Target, a putative nucleoside-diphosphate sugar epimerase from Pseudomonadota: MFGGTGFLGSRIARHLCSHKFPVRIASRHPDVQLQSVAANVHDERSVANALVGAYGAVNAVSLYRERGGETFHSVHVEAAQIVAAQARRAGVERLVHVSGIGADAASPSLYIRKRGEGERAVRAEFAGAFIVRPAVMFGPDDAFLGTVLKLLRRLPIYPMFGRGRTRLQPAHVEDVAEAVVRIIERAEPHPTVFEFGGPTRYSYEQLLRAIAQQAGLSPRLIPIPFAVWHALAWASEILPGLPLTRNQVELMRIDSVSSPEMSGFAELGISPHSIEEILQGMLSNRR

Starting binder: MDFDDEFFDFDLDDLDDGYDYFYVEDDDGYEVDVFVYKDGDDYIFAFYYYDDDGDLVFLEFKFPV

A model of the two together, with the target as the first chain:
């Protein structure tokens, strides 16, 4: 399991254990309390060592902001290719590669393009690889919900990306983790691509209002033009400023919803949880 | 998408005594005037646009150096 200490990856590992699979976690900082090994997805030898005797492999390593030597290309293309090639050489039966909704090697968005190129690279090295494309995920310890709630509570005004028309389909992280495990268990070799969206397609505005309603808040949502956000992101990449990148602004211009033609939760017998029912449970426990 | 190229055509180090101006129409149809200038040790990004009610909005952001 690569990326097994991350938000999705840790939950995949727990769901694998619940399904009685032995799990080996491959990470840069192995935990002595878990069955884990040191591995760097940029190092072919460490990846090969982590895969010795494995029946299945999951790559949940992801990057949402480029930093130093970690680029979307190095992580989502080169490292993904290394994991796929070494899984094939190790005789791994089942490879699951975690991608993202809308992955497209022809996209003008750098993140989306490198995700699409990564899917192609994985398929070239491991022809039967399963590609999973989750939508934006939510759950306990989620930075997305935590950030939105923090801002909604601090300010009566929330600055919104444009008119908030971008479509999102938030998926519960536990449902996505279960789906990955069911793909590993599945006897059928097809389909090899799955898209995981939650039960509701929101506009970004509708999503913010739904989160606020569960928290008992009634914020003023103020449209801020994408031109403003893009200029601020550009400045923040050059000057000390906001934790905002141009890639993040570009992603908020692109719908991130599952395609009706693609297999998803239903084909795996999963009824996905809504953000409202999960938030209600989380907020009730805090009281 | 193409307004990225317009922003990348100027250099912040060249703003010693003046300002740069950009006009951008984004995909939502907002027409935004952008002024970039230096005020002491700060870079200032000033934005003017009309909101959906037709009111003129002014936003100003300071980036310290």
């Amino acid at each position: 399991m690569f990326g097994g200490t991350g938000f999705l990856g840790s939950r995949i590992a727990r769901h694998l254990c619940s399904h009685k699979f032995p799990v080996r976690i491959a990470s840069r900082h192995p935990d002595v309390q878990l069955q884990s090994v040191a591995a760097n997805v940029h190092d072919e030898r460490s990846v090969a060592n982590a895969l010795v005797g494995a029946y299945g492999a999951v790559n949940a390593v992801s990057l949402y902001r480029e930093r130093g030597g970690e680029t979307f290309h190095s992580v989502h293309v080169e490292a993904a290719q290394i994991v796929a090639a070494q899984a094939r050489r190790a005789g791994v039966e089942r490879l699951v590669h975690v991608s993202g909704i809308g992955a497209d090697a022809a996209s003008p968005s750098l993140y989306i393009r490198k995700r699409g190129e990564g899917e192609r690279a994985v398929r070239a090295e491991f022809a039967g690889a399963f590609i999973v494309r989750p939508a934006v995920m939510f759950g306990p310890d989620d930075a997305f919900l935590g950030t939105v709630l923090k801002l909604l509570r601090r300010l009566p005004i929330y600055p919104m990306f444009g008119r908030g028309r971008t479509r999102l389909q938030p998926a519960h992280v536990e449902d996505v983790a279960e789906a990955v495990v069911r793909i590993i268990e599945r006897a059928e070799p097809h389909p090899t691509v799955f898209e995981f969206g939650g039960p509701t397609r929101y506009s970004y505005e509708q999503l913010l209002r739904a989160i606020a309603q569960q928290a008992g808040l009634s914020p003023r949502l103020i449209p801020i033009p994408f031109a403003v956000w893009h200029a601020l992101a550009w400045a923040s990449e050059i000057l000390p400023g906001l934790p905002l990148t141009r890639n993040q602004v570009e992603l908020m211009r692109i719908d991130s919803v599952s395609s009706p033609e693609m297999s998803g939760f239903a084909e795996l017998g999963i009824s996905p949880h809504s953000i409202e029912e999960i938030l209600q449970g989380m907020l009730s426990n805090r009281r | 998408m193409d307004f990225d190229d317009e922003f990348f055509d100027f250099d912040l180090d060249d703003l010693d005594d003046g300002y740069d101006y950009f006009y951008v129409e984004d995909d939502d149809g907002y027409e935004v005037d952008v002024f970039v200038y230096k005020d002491g040790d700060d870079y200032i990004f000033a934005f003017y646009y009309y909101d959906d009610d037709g009111d003129l909005v002014f936003l100003e952001f300071k980036f310290p150096v």

The site centres on a target helix running from Phe226 to Ile238, whose largely nonpolar face includes Val228, Ala231, Leu232, Trp234 and Ala235. Ile224 and Pro225 lie before it and Leu239 after it, while Arg163, Arg246 and Arg253 place positive charge around the edges. The 65-residue binder meets this surface with one helix, four strands and their loops; residues numbered above 65 always belong to the target.

All structures and binding effects described here are computed, not measured. Each round applies swaps to the baseline, the best design so far.

## Round 1: Positions 10, 26, 30 and 61

If the binder takes on F10Q/D26W/Y30W/F61M, its engagement with the target is predicted to be impaired. In the baseline, Phe10 rests on target Trp234, Tyr30 on Arg163 and Pro225, and Phe61 on Leu232, while Asp26 hydrogen-bonds to the backbone of Phe226 and Ala227. Tryptophan cannot accept those bonds as a carboxylate does, which may contribute. The variant has no reliable placement, however, so the cause stays uncertain, and the baseline stands.

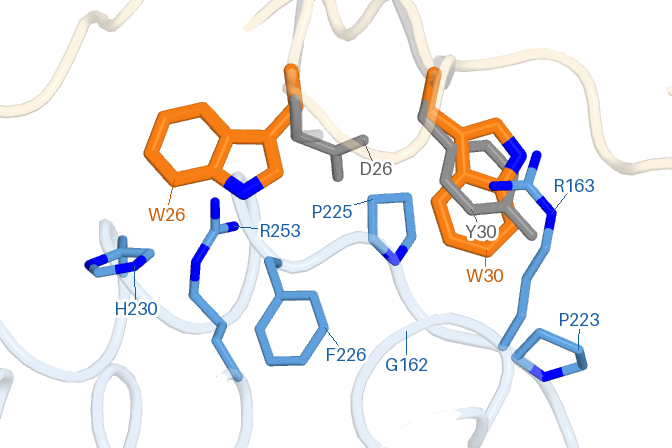
Y30W and D26W near target Arg163, Pro225 and Phe226, with old side chains gray, new ones orange and target residues blue. Each close-up shows one of several predicted models, with close polar atoms joined by dashes; some don't hold up in repeat predictions, and the text doesn't count them.

## Round 2: Positions 3, 26, 30 and 52

For F3L/D26S/Y30F/D52F, predicted affinity declines. Leu3 loses the hold of Phe3 on target His230 and Arg253. Ser26 keeps only the backbone bond to Ala227, although binder Asp28 picks up one to Phe226. Phe30 retains Pro225 but leaves Arg163, and Phe52 merely leans on that arginine where Asp52 forms a salt bridge. A weaker grip on Arg163 is one plausible cause among several. The swaps are dropped.

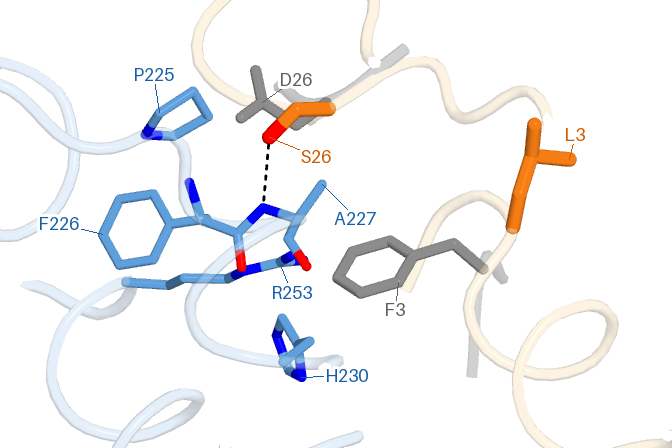
D26S and F3L beside target Phe226, Ala227, His230 and Arg253.

## Round 3: Position 3

Introducing F3Y is expected to leave binding essentially intact. The tyrosine, in the binder's helix, still lies against target His230 but no longer touches Arg253. That second contact appears dispensable, and the added hydroxyl brings no evident gain here. Phe3 stays.

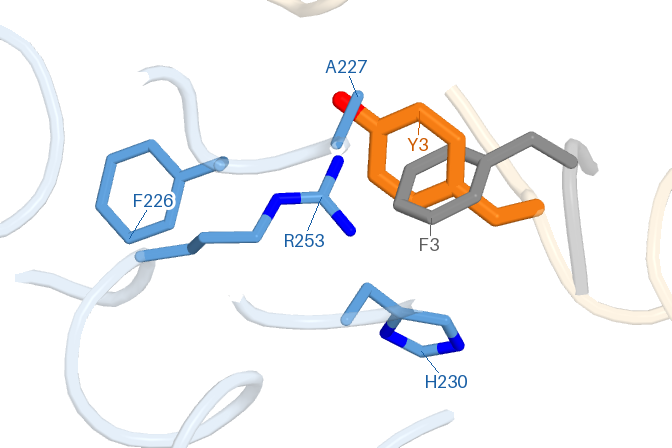
F3Y near target Ala227, His230 and Arg253.

## Round 4: Positions 8, 32, 47 and 61

Under F8L/V32I/F47Y/F61S, modelled affinity moves sharply downward. Baseline Phe8 touches target Trp234 and Arg246, Val32 touches Pro225 and Ala227, and Phe47 covers Val228, Ala231 and Leu232, with Phe61 also on Leu232. Tyr47 and Ser61 would bring hydroxyls to a nonpolar patch, where shedding water is costly. This remains an inference, since the variant cannot be placed with confidence. Nothing is kept.

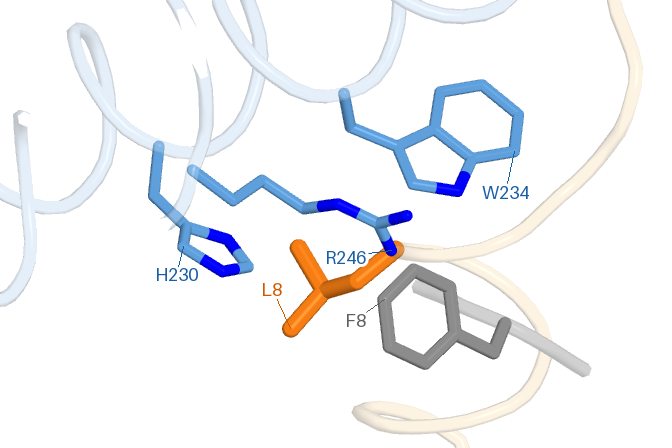
F8L, with the variant laid onto the earlier design's pose, near target His230, Trp234 and Arg246.

## Round 5: Position 61

The model suggests that F61V leaves affinity about where it was. Valine, on the fourth strand, still reaches target Leu232, and binder Tyr49 gains a contact with Val228. A small nonpolar side chain seems to serve as well as a ring here. With no clear gain, the baseline keeps Phe61.

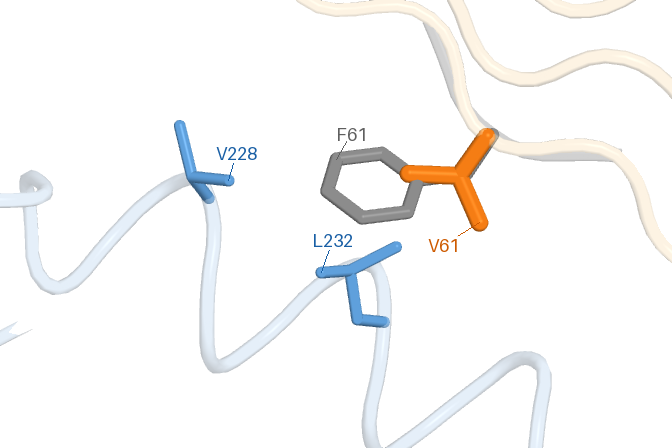
F61V beside target Val228 and Leu232.

## Round 6: Positions 7, 8, 28 and 63

If the binder takes on F7Y/F8N/D28E/F63W, its predicted engagement is roughly preserved. Tyr7 adds target Trp234 to its Ala231 contact, whereas Asn8 lets go of Trp234 and Arg246. Glu28 keeps the hold on Arg163 and extends to Gly162 and Phe226. Trp63 stays on Leu232, Ala235 and Leu239, exchanging a Gly241 contact for a hydrogen bond to the Pro240 backbone. Gains and losses may cancel, and the baseline is unchanged.

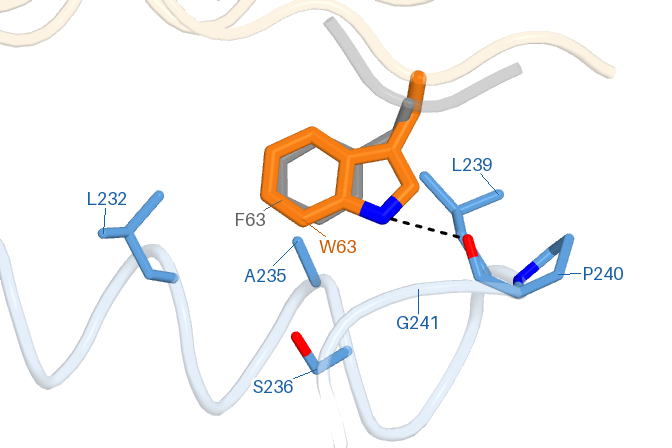
F63W among target Leu232, Ala235, Leu239 and Pro240.

## Round 7: Positions 8, 28, 52 and 63

For F8L/D28Y/D52L/F63W, predicted affinity falls far below the baseline, and no dependable pose emerges. The set removes two acidic binder residues beside target Arg163: Asp28, which hydrogen-bonds to it, and Asp52, its salt-bridge partner. Losing both could unmoor this edge, though the smaller side chain at position 8 may also matter. Trp63 is a less likely cause, given the neutral result of round 6. The set is discarded.

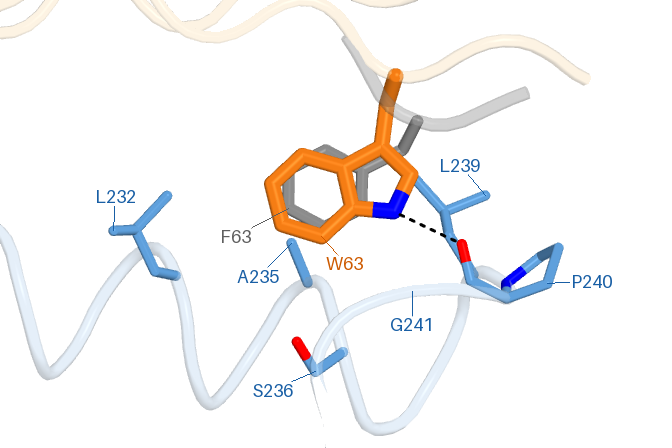
F63W shown with target Leu232, Ala235, Ser236 and Leu239.

## Round 8: Position 43

Introducing Y43L is predicted to lower binding. Tyr43, on the third strand, rests against target Leu239, which the shorter leucine only grazes. Binder Leu12 also loses Trp234 and Leu239, and Phe7 loses Ala231; new contacts from Met1, Phe45 and Val65 apparently do not compensate. The ring's reach may help seat the neighbouring side chains, so that nonpolar character alone is insufficient. Tyr43 stays.

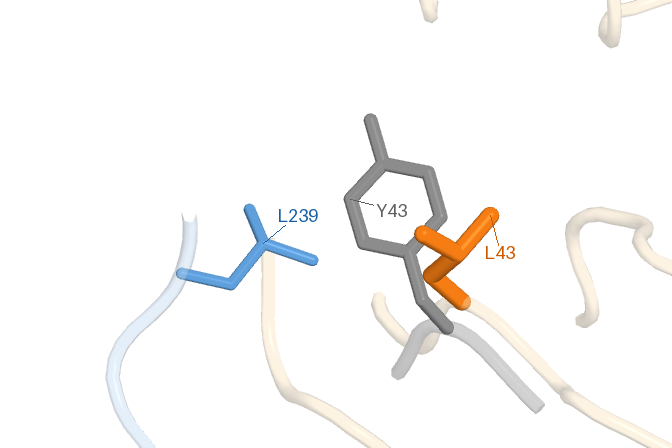
Y43L next to target Leu239.

## Round 9: Positions 8, 45, 49 and 59

Under F8Q/F45L/Y49L/L59I, computed affinity drops steeply. Three rings go at once: Phe8 from target Trp234 and Arg246, Phe45 from Trp234 and Ala235, and Tyr49 from Pro225. Leu59, which touches Ile224, changes its branching. Reduced cover over the nonpolar face is a reasonable explanation, but the variant's position is too uncertain to show it. The baseline holds.

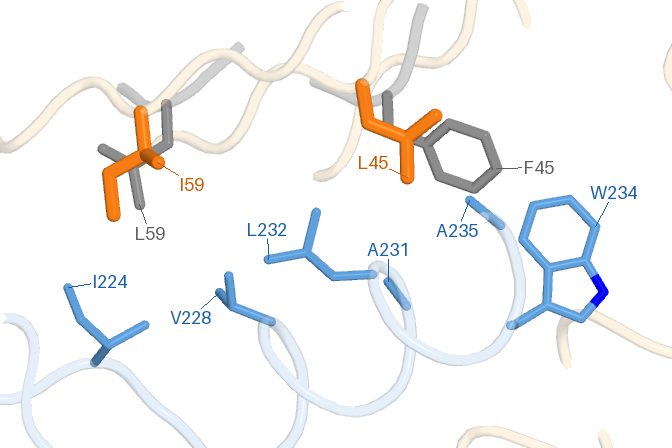
F45L and L59I near target Ile224, Trp234 and Ala235.

## Round 10: Position 28

The model suggests that D28E leaves affinity higher than before. This loop residue keeps its hydrogen bonds and packing with target Arg163 and now also touches Gly162 and Phe226, while binder Tyr49 gains Val228. The extra methylene probably supplies reach without sacrificing negative charge near the arginine. The same swap appears in the neutral round 6, suggesting that its companions there offset it. Glu28 enters the baseline.

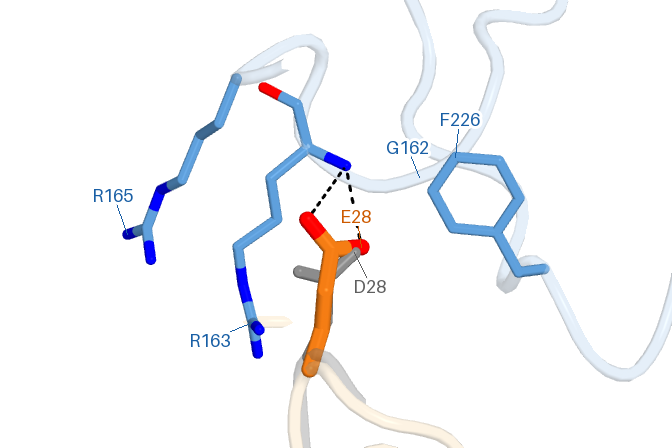
D28E beside target Gly162, Arg163, Arg165 and Phe226.

## Round 11: Position 1

If the binder takes on M1F, its engagement is expected to be preserved. Met1 only brushes target Arg253 in the current baseline, whereas phenylalanine lies against both His230 and Arg253. Added contact at a chain end, which is often mobile, need not yield added affinity. Met1 stays.

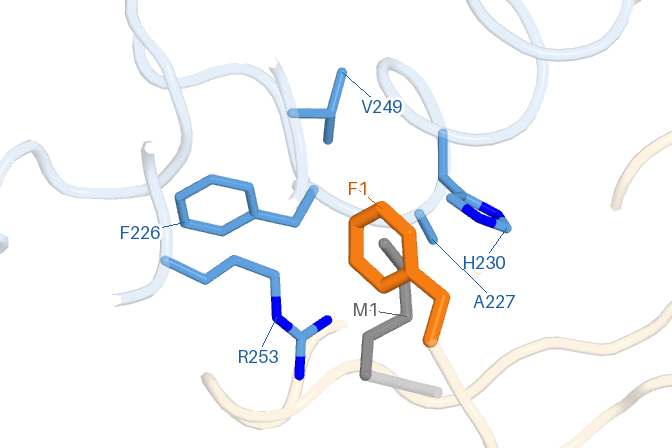
M1F near target Phe226, His230 and Arg253.

## Round 12: Positions 3, 4, 10 and 49

For F3Y/D4L/F10L/Y49W, predicted affinity improves. Tyr3 stays on target Ala227 and now hydrogen-bonds to His230. Leu4 settles against His230, replacing an aspartate that by this stage has no stable partner, and Leu10 preserves the Trp234 contact. The larger Trp49 adds Ile224 to Pro225 and Val228. Elsewhere, binder Val32 gains Val228, while Val24 loses Ala227 and Leu59 loses Ile224.

Fuller nonpolar packing may explain the gain, but no single swap can be credited, and F3Y alone is neutral in round 3. All four are carried forward.

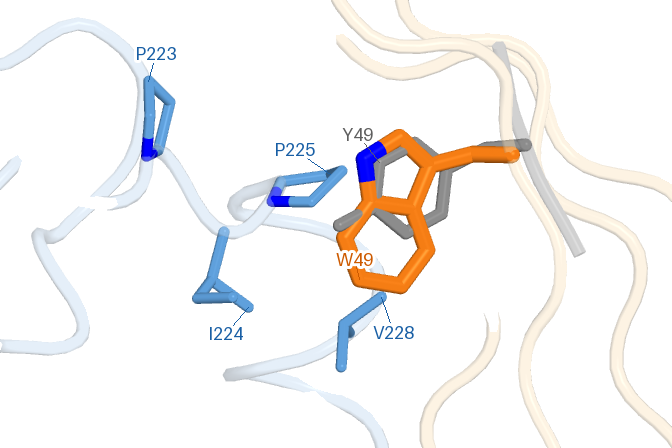
Y49W against target Ile224, Pro225 and Val228.

## Round 13: Positions 1, 8, 24 and 61

Introducing M1P/F8E/V24L/F61V is predicted to raise binding. Glu8 still touches target Trp234 and turns mere packing against Arg246 into a salt bridge. Leu24 reaches Ala227, which valine by now scarcely meets. Pro1 and Val61 maintain the contacts with His230 and Leu232, and binder Phe63 trades Gly241 for Leu242.

Glutamate suits this spot chemically, offering methylenes to the tryptophan and a charge to the arginine, though its contribution is not isolated. All four swaps join the baseline.

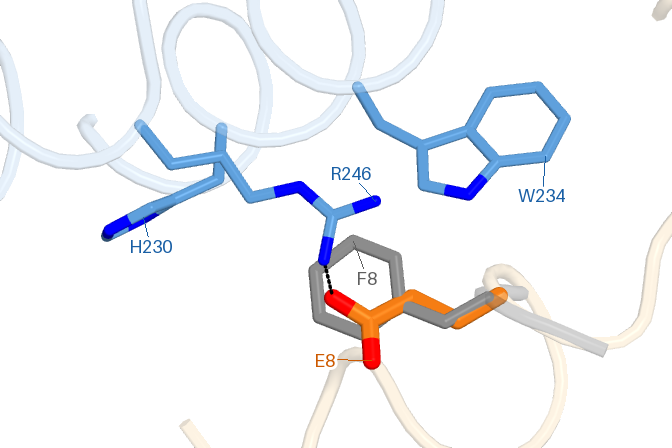
F8E beside target His230, Trp234 and Arg246.

## Round 14: Position 12

Under L12A, modelled affinity moves downward. Leu12 reaches from a binder loop to target Trp234 and Leu239, and alanine holds neither. Binder Glu8 and Phe45 also lose Trp234, despite new contacts for Tyr3 and Phe63 elsewhere. The leucine seems to support a whole cluster around the tryptophan, and it is retained.

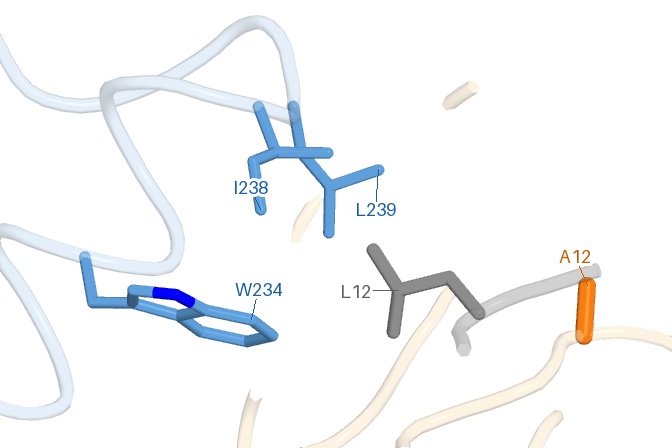
L12A near target Trp234, Ile238 and Leu239.

## Round 15: Position 42

The model suggests that D42Y leaves affinity much as it was. Neither aspartate nor tyrosine makes a lasting target contact, although neighbouring Tyr43 does. Side chains alternate direction along a strand, so position 42 probably faces away. Asp42 stays.

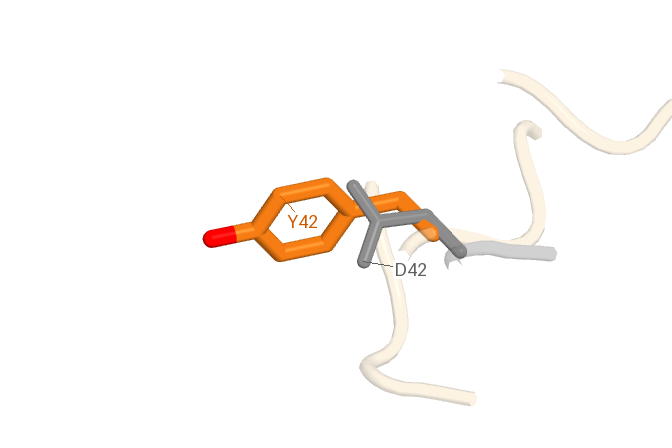
D42Y, with no target residue close enough to be drawn.

## Round 16: Positions 1, 4, 30 and 44

If the binder takes on P1M/L4N/Y30F/I44V, its predicted engagement is impaired. Met1 leaves target His230 and hardly reaches Arg253. Asn4 also leaves His230 and hydrogen-bonds to Arg246, while binder Glu8 loses both its salt bridge to that arginine and its Trp234 contact. Tyr3 still touches His230 but without its hydrogen bond. Phe30 keeps Arg163 and Pro225, and position 44 remains out of contact, so disruption around the binder's helix is the likeliest explanation. The swaps are not adopted.

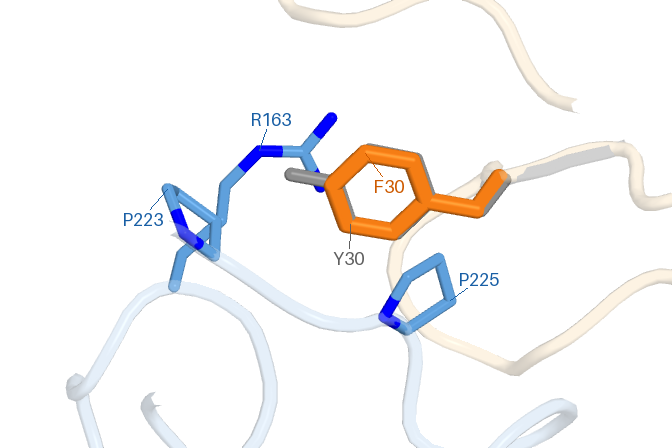
Y30F beside target Arg163, Pro223 and Pro225.

## What the predictions favor

The best design is the baseline from round 13, carrying M1P/F3Y/D4L/F8E/F10L/V24L/D28E/Y49W/F61V. It is predicted to bind far better than the start, with a confidently modelled interface.

Final binder: PDYLDEFEDLDLDDLDDGYDYFYLEDDEGYEVDVFVYKDGDDYIFAFYWYDDDGDLVFLEVKFPV

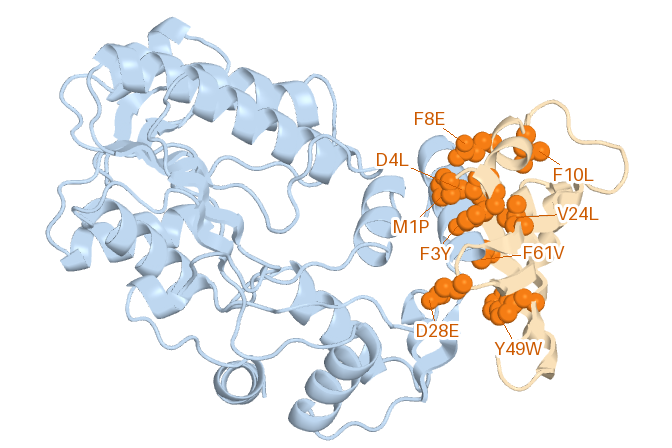
The whole final complex, with the target pale blue, the binder pale orange and side chains that differ from the start as orange spheres.

The predictions favor broad nonpolar cover of the target helix. Binder Phe45, Phe47, Trp49 and Phe63 supply rings from Ile224 to Leu242, while valine suffices at position 61. Side chains with enough reach at Leu12 and Tyr43 secure the region around target Trp234 and Leu239, as single swaps indicate. Pro1, Tyr3 and Leu4 surround target His230, though these are supported only as parts of larger sets.

At the rim, the favored design places acids by the target's arginines: Glu28 and Asp52 at Arg163, Glu8 at Arg246 and Asp27 at Arg253. Asp26 accepts backbone hydrogen bonds at the start of the target helix. Among these, only Glu28 has a predicted benefit shown on its own.

The clearest changes to avoid are shortening Leu12 or Tyr43. Combined swaps also caution against stripping the acids near Arg163, putting hydroxyls against Leu232, or removing several rings together. Adding an aromatic side chain at position 1 or 42 offers no predicted gain.